# Reading a nanobody interface with an HNH nuclease domain-containing protein

The starting design is a 120-residue nanobody (VHH), modelled against an HNH nuclease domain-containing protein from a marine sediment metagenome. Every structure and binding effect here is inferred by computation, and none is observed in an experiment.

Target sequence, possibly one domain of the protein: MLSLNSLSLDYMWENVSRGDPDECWEWLGERHKSGHGRLKAVNHAGKEIYLSAHRVIWGLVNGREGIKRKTLHHECENPPCCNLRHLQPMTKAAHVDLHRPKEGDNE

Starting nanobody: QVQLQESGGGLVQAGGSLRLSCAASGSDRIIVYAGWYRQAPGKQRELLASILGETATSYADSVKDRFTISRDNAKNTVYLQINSLKPEDTAVYYCNSLQRDSRGRYHAYWGQGTQVTVSS

Predicted structure:
Amino acid sequence: MLSLNSLSLDYMWENVSRGDPDECWEWLGERHKSGHGRLKAVNHAGKEIYLSAHRVIWGLVNGREGIKRKTLHHECENPPCCNLRHLQPMTKAAHVDLHRPKEGDNE
Amino acid sequence: QVQLQESGGGLVQAGGSLRLSCAASGSDRIIVYAGWYRQAPGKQRELLASILGETATSYADSVKDRFTISRDNAKNTVYLQINSLKPEDTAVYYCNSLQRDSRGRYHAYWGQGTQVTVSS
């Protein structure tokens, strides 16, 4: 069981399949039913928790401030992707709005 | 447009070494990822080595014992040391990078390539 204090960019990077920078880089570990990469860790209180792989990588590189209480949207629409270029933080309301079918003007 | 410029290629005898460089020109951005690739005629481009952040490296099995990726942030440059070269290493070598701008957006850049030719 991996503790939160043991999470490192080295560990995460070993578990990502990589190609060209314009391609998806997929998490090689466990996947959530939604398709997102996930991993199990133990928090500072000793409790077992699940983490999203793409969010962990983003946080290790950029800090967590920009994704706190936000969705980290996959612009590639490939949930296991961990390519930072394919990810964009957005509010939950904005993310729902992005995927809502929109009625356009018919004239 | 900002580009990466590879250098350090050339003709070398088998068993020799080269140090490839990849320098970002005209950019004040932070390199977050860099990768070295190669492509021989008629073959798919192959990822050889990558570095994420400052220390998280990864290598293709075929080159793991011979190639080393590193970076020098002061020079905004990424290096690939390629040792014990074989004729099979003959290819065009490319670098790429993901660079983060001041607004937190990522940009991808490819170099133009540098030829490495290994004679027997």

Numbering runs sequentially along each chain and follows no antibody scheme. The nanobody's CDR2 lies against the target's helical Leu9, Asp10 and Trp13, while Tyr33 in CDR1 rests on the target's Trp13 and Trp25. CDR3 reaches the target's Trp58, Asn62, Leu84 and Arg85. The framework meets a target loop, where the nanobody's Tyr37 hydrogen-bonds to the Gly19 backbone and its Arg45 forms a salt bridge with Asp20.

Each mutant makes one change to the baseline, the best design so far, and is compared with it.

## 1. Ala56 to Pro

The nanobody's Ala56, in CDR2, packs against the target's Leu9, Asp10 and Trp13. With proline here, predicted affinity falls sharply, and no reliable binding pose emerges. Alanine probably fits closely against this helix, where a bulkier, backbone-constraining ring is hard to accommodate.

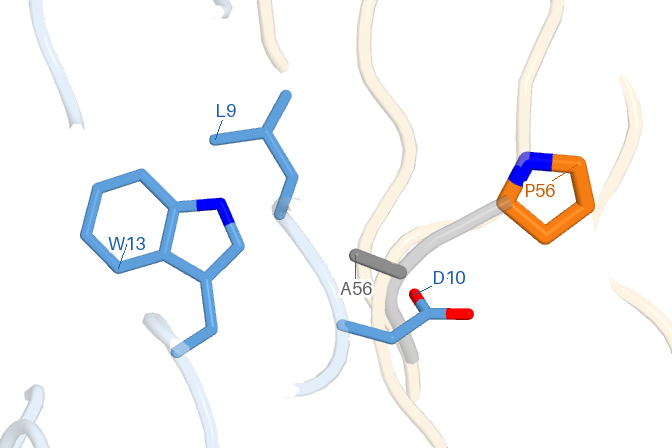
Ala56 (gray) to Pro (orange), with the target's Leu9, Asp10 and Trp13 in blue. Only one of the repeated predictions is pictured each time, with dashes for its possible hydrogen bonds; only those that persist from model to model count as bonds in the text.

## 2. Gly104 to Trp

Gly104 in CDR3 has no consistent contact with the target. The tryptophan mutant is expected to be a stronger binder. Its indole ring settles against the target's Trp58 and Asn62, plausibly burying surface that glycine, with no side chain, leaves uncovered. Trp104 joins the baseline.

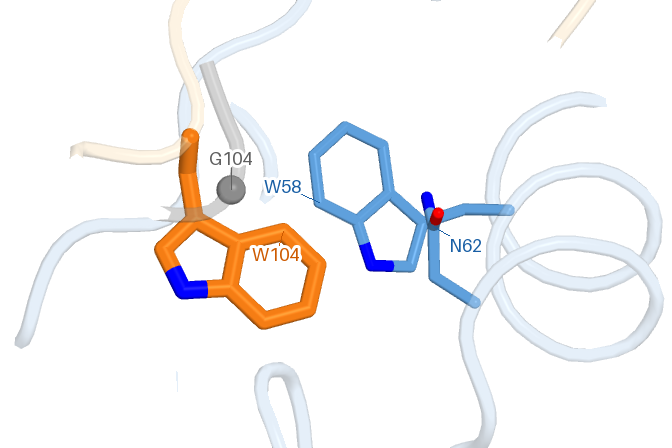
Gly104 to Trp, beside the target's Trp58 and Asn62.

## 3. Thr57 to Leu

Thr57 in CDR2 only grazes the target's Asp10, Trp13 and Glu14. Replacing it with leucine gives a much poorer predicted binder, with no dependable placement on the target. Such light contacts do not explain the loss, though threonine's branched, polar side chain may help shape CDR2.

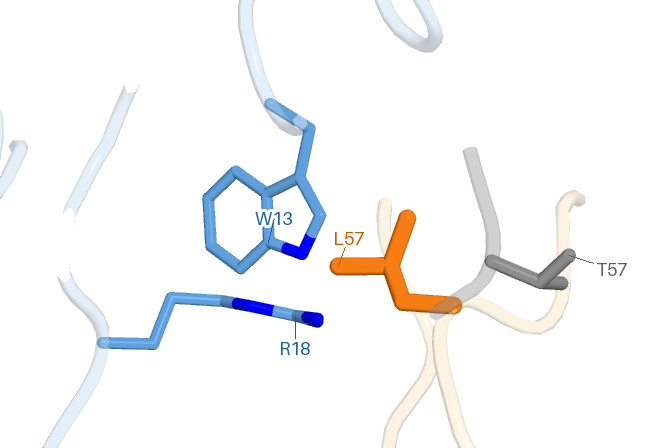
Thr57 to Leu, near the target's Trp13 and Arg18.

## 4. Thr55 to Tyr

Thr55, also in CDR2, brushes the target's Asp10. Tyrosine leaves predicted affinity about the same. The ring makes only the same glancing contact, so its extra bulk probably lies outside the interface. The baseline keeps threonine.

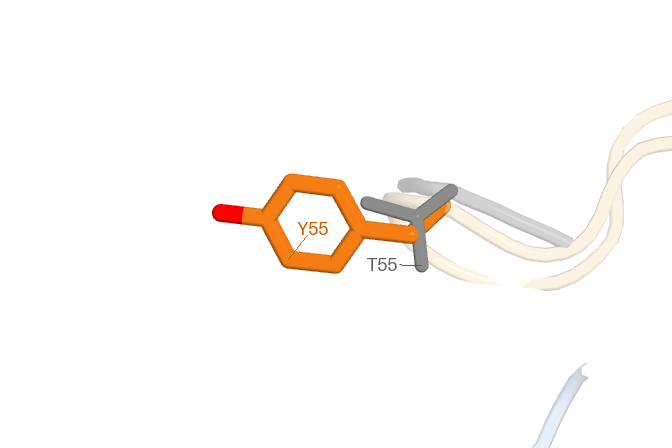
Thr55 to Tyr, with no target residue near enough to draw.

## 5. Tyr106 to Arg

Tyr106 in CDR3 packs against the target's Trp58, Leu84 and Arg85. It also hydrogen-bonds to the target's Asn62 and, through the backbone, to Arg85. With arginine, the modelled interface deteriorates badly and no convincing pose remains. The likely problem is a positive charge placed on a largely nonpolar patch, next to the target's own positive Arg85.

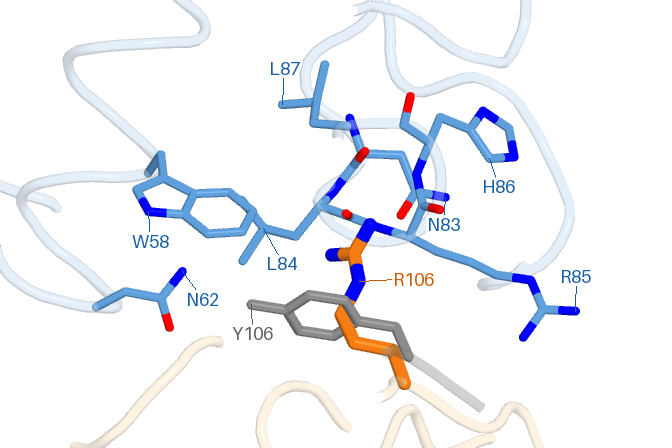
Tyr106 to Arg, overlaid on the earlier pose, with target residues including Trp58, Asn62, Leu84 and Arg85.

## 6. Gly53 to Arg

Gly53 in CDR2 makes only faint contact with the target's Leu9. The arginine mutant is an equally good predicted binder, or nearly so. Arginine lies against the target's Leu9 and Val61 and hydrogen-bonds to the backbone of Leu60 and Val61. The cost of ordering a long, flexible side chain may offset these contacts. Glycine stays.

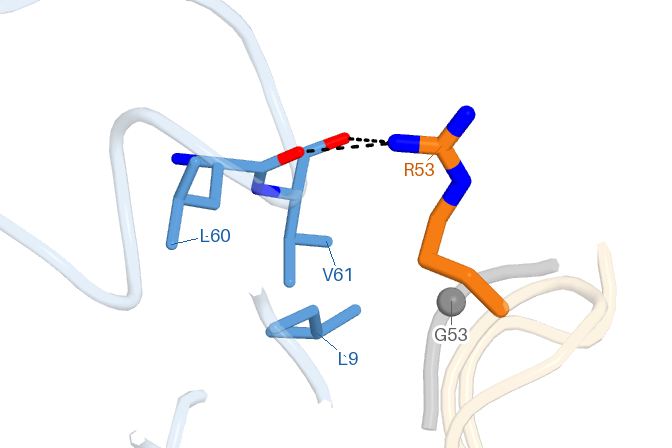
Gly53 to Arg, with the target's Leu9, Leu60 and Val61.

## 7. Ser58 to Ala

The nanobody's Ser58, in CDR2, both hydrogen-bonds to the target's Arg18 and packs against it. Predicted affinity increases when it becomes alanine. The hydrogen bond disappears, while the packing remains. Perhaps that bond does not repay the cost of stripping water from the hydroxyl, and a plain methyl group suits the spot better. Ala58 is carried forward with Trp104.

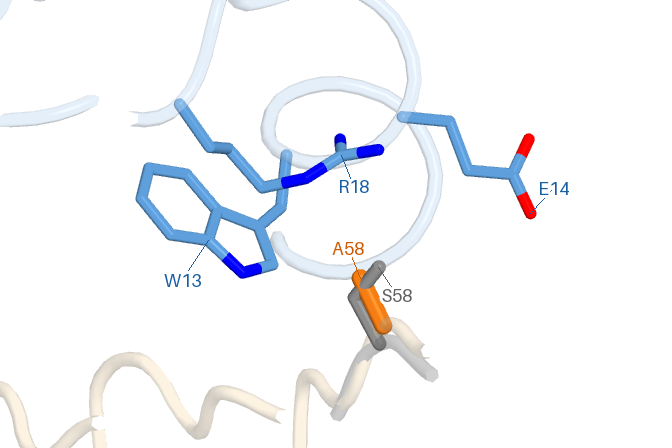
Ser58 to Ala, with the target's Trp13, Glu14 and Arg18.

## 8. Ala56 to Lys

Lysine now replaces the CDR2 alanine that rests on the target's Leu9, Asp10 and Trp13. This mutant is expected to be a far weaker binder, and it finds no credible pose. Although lysine could in principle pair with Asp10, there is probably too little room for its long side chain, echoing the result with proline.

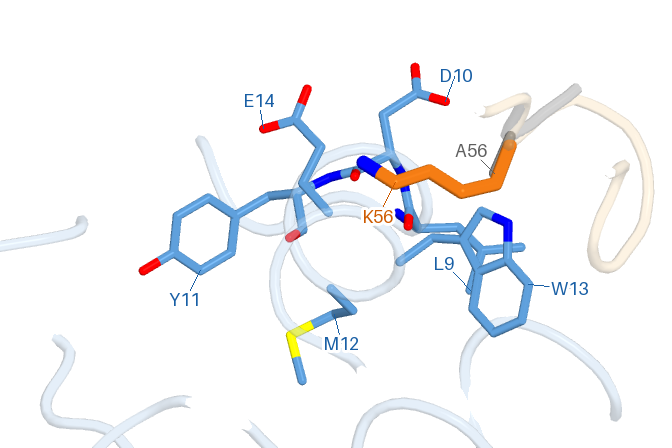
Ala56 to Lys, superimposed on the earlier pose, with the target's Leu9 through Glu14.

## 9. Arg100 to Met

Arg100 in CDR3 hydrogen-bonds to the target's Asn62. With methionine, predicted affinity drops steeply. The new side chain cannot donate that bond and hardly reaches Asn62.

Other contacts shift too. The nanobody's Tyr33 leaves the target's Pro21, Tyr37 loses a hydrogen bond to Asp20, and Tyr106 loses its backbone bond to Arg85. Packing gained by the nanobody's Trp104 on the target's Trp58, and by Trp110 on Pro21, does not compensate. Arginine may therefore help set how the whole nanobody sits.

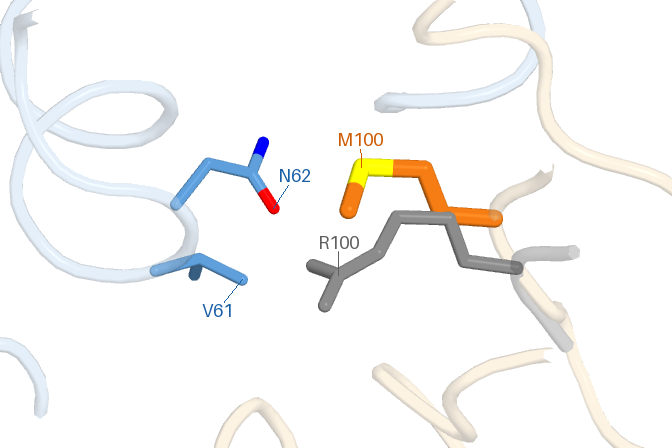
Arg100 to Met, beside the target's Val61 and Asn62.

## 10. Ser50 to Asn

Ser50 in CDR2 lies against the target's Trp13 and hydrogen-bonds to it. Asparagine brings no real change in predicted affinity. It keeps both interactions, suggesting that either small polar side chain can do this job. The baseline retains serine.

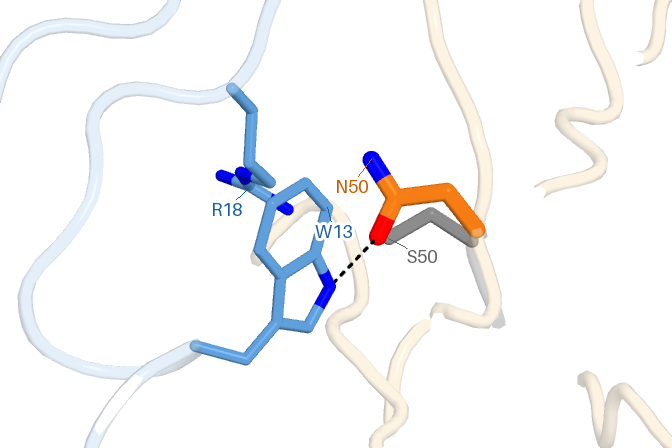
Ser50 to Asn, with the target's Trp13 and Arg18.

## 11. Leu98 to Glu

Leu98 in CDR3 packs against the target's Arg85. The glutamate mutant is a much poorer predicted binder, without a trustworthy pose. A salt bridge might seem possible, but arginine also has a hydrocarbon stem, and the target's Trp25 and Leu84 lie nearby. Burying a carboxylate in these surroundings probably costs more than charge pairing returns.

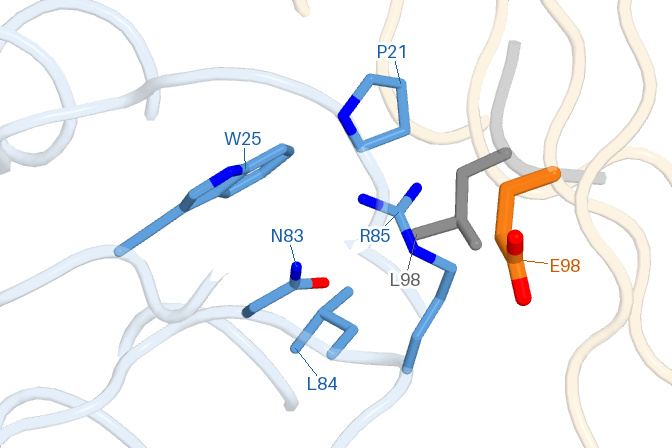
Leu98 to Glu, among the target's Pro21, Trp25, Asn83, Leu84 and Arg85.

## 12. Tyr106 to Val

Valine replaces the CDR3 tyrosine that covers the target's Trp58, Leu84 and Arg85 and hydrogen-bonds to Asn62 and Arg85. The modelled interface improves greatly. Valine keeps the packing but makes neither hydrogen bond.

Elsewhere, the nanobody's Val32 gains contact with the target's Leu84, Tyr37 with Pro21, and Leu47 with Gly19. Meanwhile the nanobody's Tyr33 comes away from the target's Pro21, Trp104 leaves Asn62, and Tyr37 loses its hydrogen bond to Asp20. A compact nonpolar side chain may let the nanobody seat more snugly, which also fits the outcome with long, charged arginine. Val106 enters the baseline alongside Ala58 and Trp104.

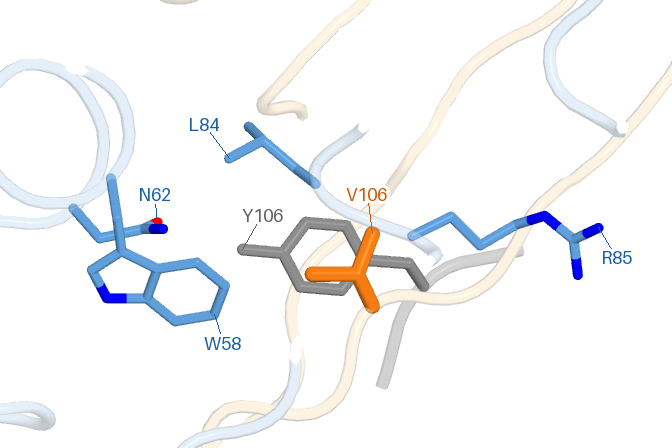
Tyr106 to Val, with the target's Trp58, Asn62, Leu84 and Arg85.

## 13. Leu52 to Phe

Leu52 in CDR2 nestles among the target's Leu9, Trp13 and Val61. Predicted affinity decreases sharply with phenylalanine. The ring keeps those neighbours and also reaches the target's Trp25, but the nanobody's Tyr37 no longer packs against Asp20. A rigid ring may be too large for this hollow, nudging the framework out of place despite touching more of the target locally.

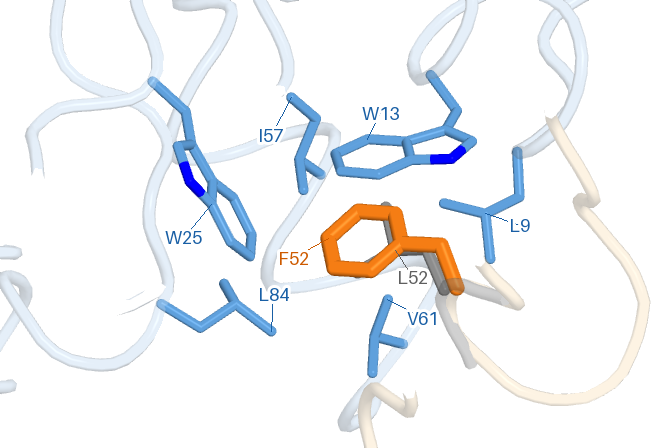
Leu52 to Phe, with target residues including Leu9, Trp13, Trp25 and Val61.

## 14. Thr55 to His

Histidine takes the place of the CDR2 threonine that skims the target's Asp10. This mutant is expected to bind about as well as the baseline. Like tyrosine, histidine makes only marginal contact with Asp10, consistent with a position at the rim. The change is not kept.

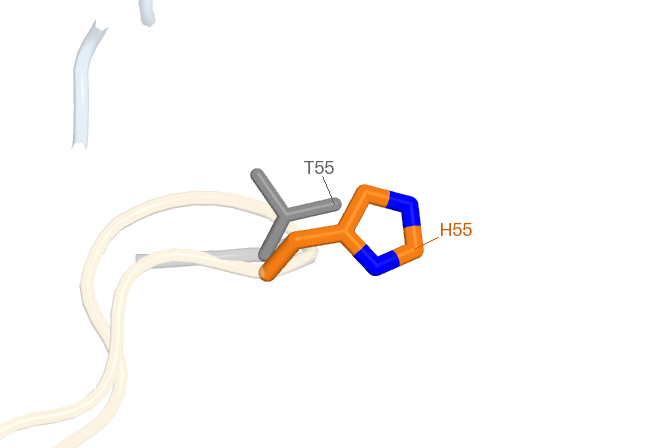
Thr55 to His, with no target residue within drawing range.

## 15. Leu52 to Asp

Aspartate replaces the CDR2 leucine held between the target's Leu9, Trp13 and Val61. Predicted affinity falls a long way, and the model cannot place the nanobody with confidence. Aspartate resembles leucine in outline, but its charge would likely be buried among hydrophobic side chains with no partner.

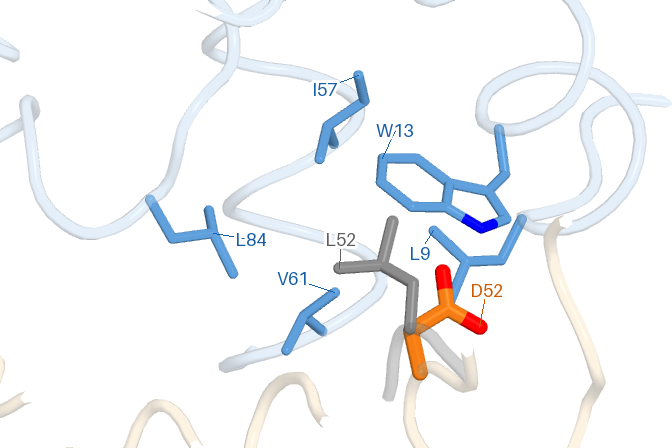
Leu52 to Asp, laid over the earlier pose, with the target's Leu9, Trp13, Ile57, Val61 and Leu84.

## 16. Leu52 to Tyr

The same leucine, in contact with the target's Leu9, Trp13 and Val61, now becomes tyrosine. The result is a far poorer predicted binder with no well-defined pose. Tyrosine probably shares phenylalanine's crowding problem and adds a hydroxyl that this oily site cannot easily satisfy.

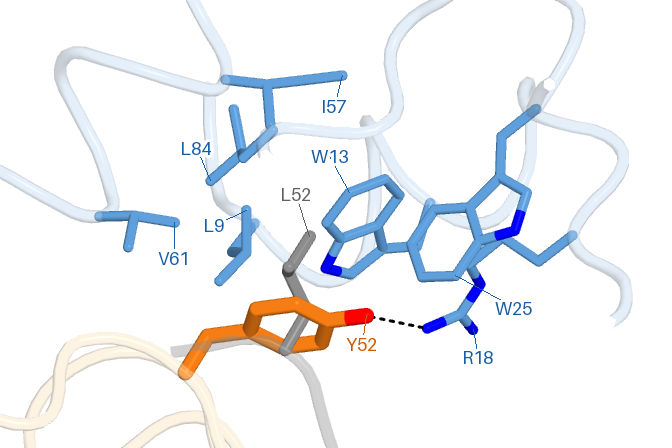
Leu52 to Tyr, with target residues including Leu9, Trp13, Trp25 and Val61.

## 17. Ala56 to Leu

Leucine is placed where CDR2's alanine meets the target's Leu9, Asp10 and Trp13. The modelled interface deteriorates severely. Leucine touches the same residues, but the framework contacts shift. The nanobody's Tyr37 loses its hydrogen bond to the target's Gly19 backbone and its packing on Asp20, and Leu47 parts from Arg18, although framework Trp110 gains a hydrogen bond to the target's Asp22.

Proline, lysine and leucine differ chemically but are all larger than alanine, so size is the likeliest constraint.

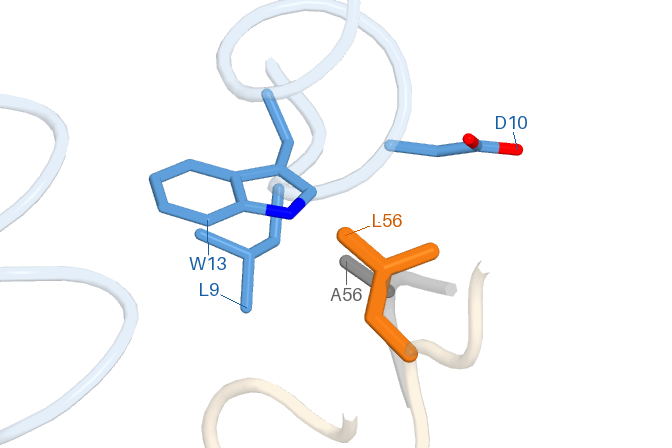
Ala56 to Leu, against the target's Leu9, Asp10 and Trp13.

## 18. Leu52 to Ile

Here Leu52 gives way to its isomer in the site formed by the target's Leu9, Trp13 and Val61. Predicted affinity is essentially unchanged. Isoleucine keeps those contacts and adds the target's Leu84, while the nanobody's Ala56 loses its packing on Trp13. Set beside the aromatic and acidic mutants, this suggests a preference for a medium-sized aliphatic side chain. Leucine remains in the baseline.

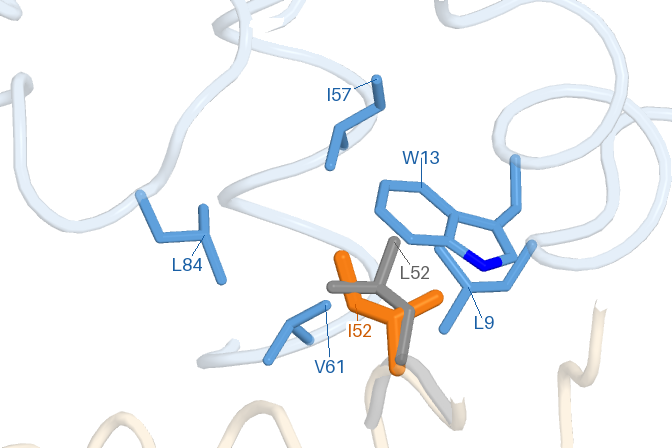
Leu52 to Ile, with the target's Leu9, Trp13, Ile57, Val61 and Leu84.

## 19. Arg105 to Thr

Arg105 in CDR3 makes only passing contact with the target's Gln88. With threonine, the modelled interface neither improves nor deteriorates appreciably. Threonine hydrogen-bonds to Gln88, but at what is probably an exposed edge, that may merely replace a bond to water. The baseline keeps arginine.

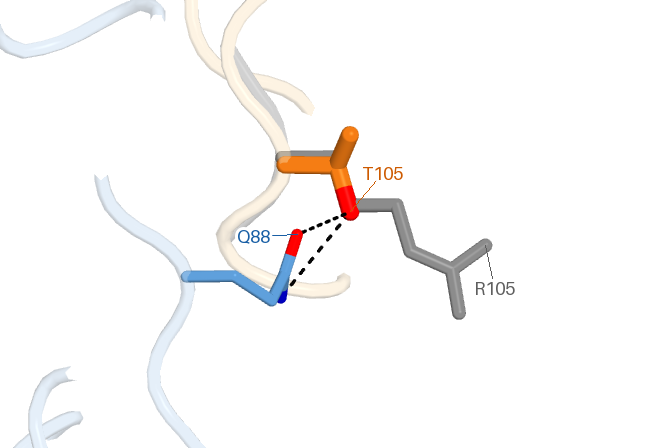
Arg105 to Thr, next to the target's Gln88.

## What this target wants from a binder

The best design combines Ser58 to Ala, Gly104 to Trp and Tyr106 to Val. It is expected to be a much stronger binder than the starting nanobody, and its interface is modelled with confidence.

Final nanobody: QVQLQESGGGLVQAGGSLRLSCAASGSDRIIVYAGWYRQAPGKQRELLASILGETATAYADSVKDRFTISRDNAKNTVYLQINSLKPEDTAVYYCNSLQRDSRWRVHAYWGQGTQVTVSS

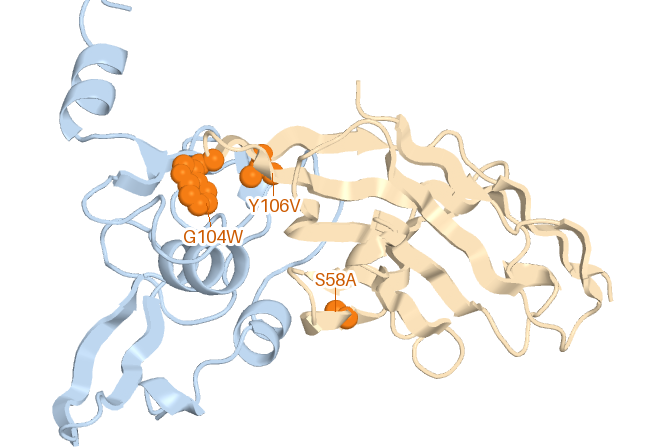
The final complex, with the target in pale blue, the nanobody in pale orange and the side chains that differ from the start as orange spheres.

In CDR2, the predictions favor a close fit around the target's Leu9 and Trp13. That means leucine or isoleucine at nanobody position 52, a small polar hydrogen-bond partner at 50, and alanine at 56. They also favor threonine over leucine at 57, and alanine over serine at 58, against the target's Arg18.

In CDR3, they favor nonpolar packing with a polar anchor. The nanobody's Leu98 rests on the target's Trp25 and Arg85, and its compact Val106 on Trp58, Leu84 and Arg85. Its large Trp104 ends up covering the target's Trp58, Glu65, Gly66 and Pro89, while Arg100 supplies the hydrogen bond to Asn62.

The nanobody's Val32 and Tyr33, and its framework Tyr37, Arg45, Leu47 and Trp110, also contact the target, but their preferences remain untested. Positions 53, 55 and 105 tolerate the changes tried without predicted gain, even where new hydrogen bonds form.

The predictions argue against added bulk at nanobody position 56, aromatic rings or an acid at 52, an acid at 98, arginine at 106, and losing the hydrogen-bond donor at 100. Overall, they favor side chains sized to their sites, which leave the framework seated on the target's loop from Arg18 to Pro21.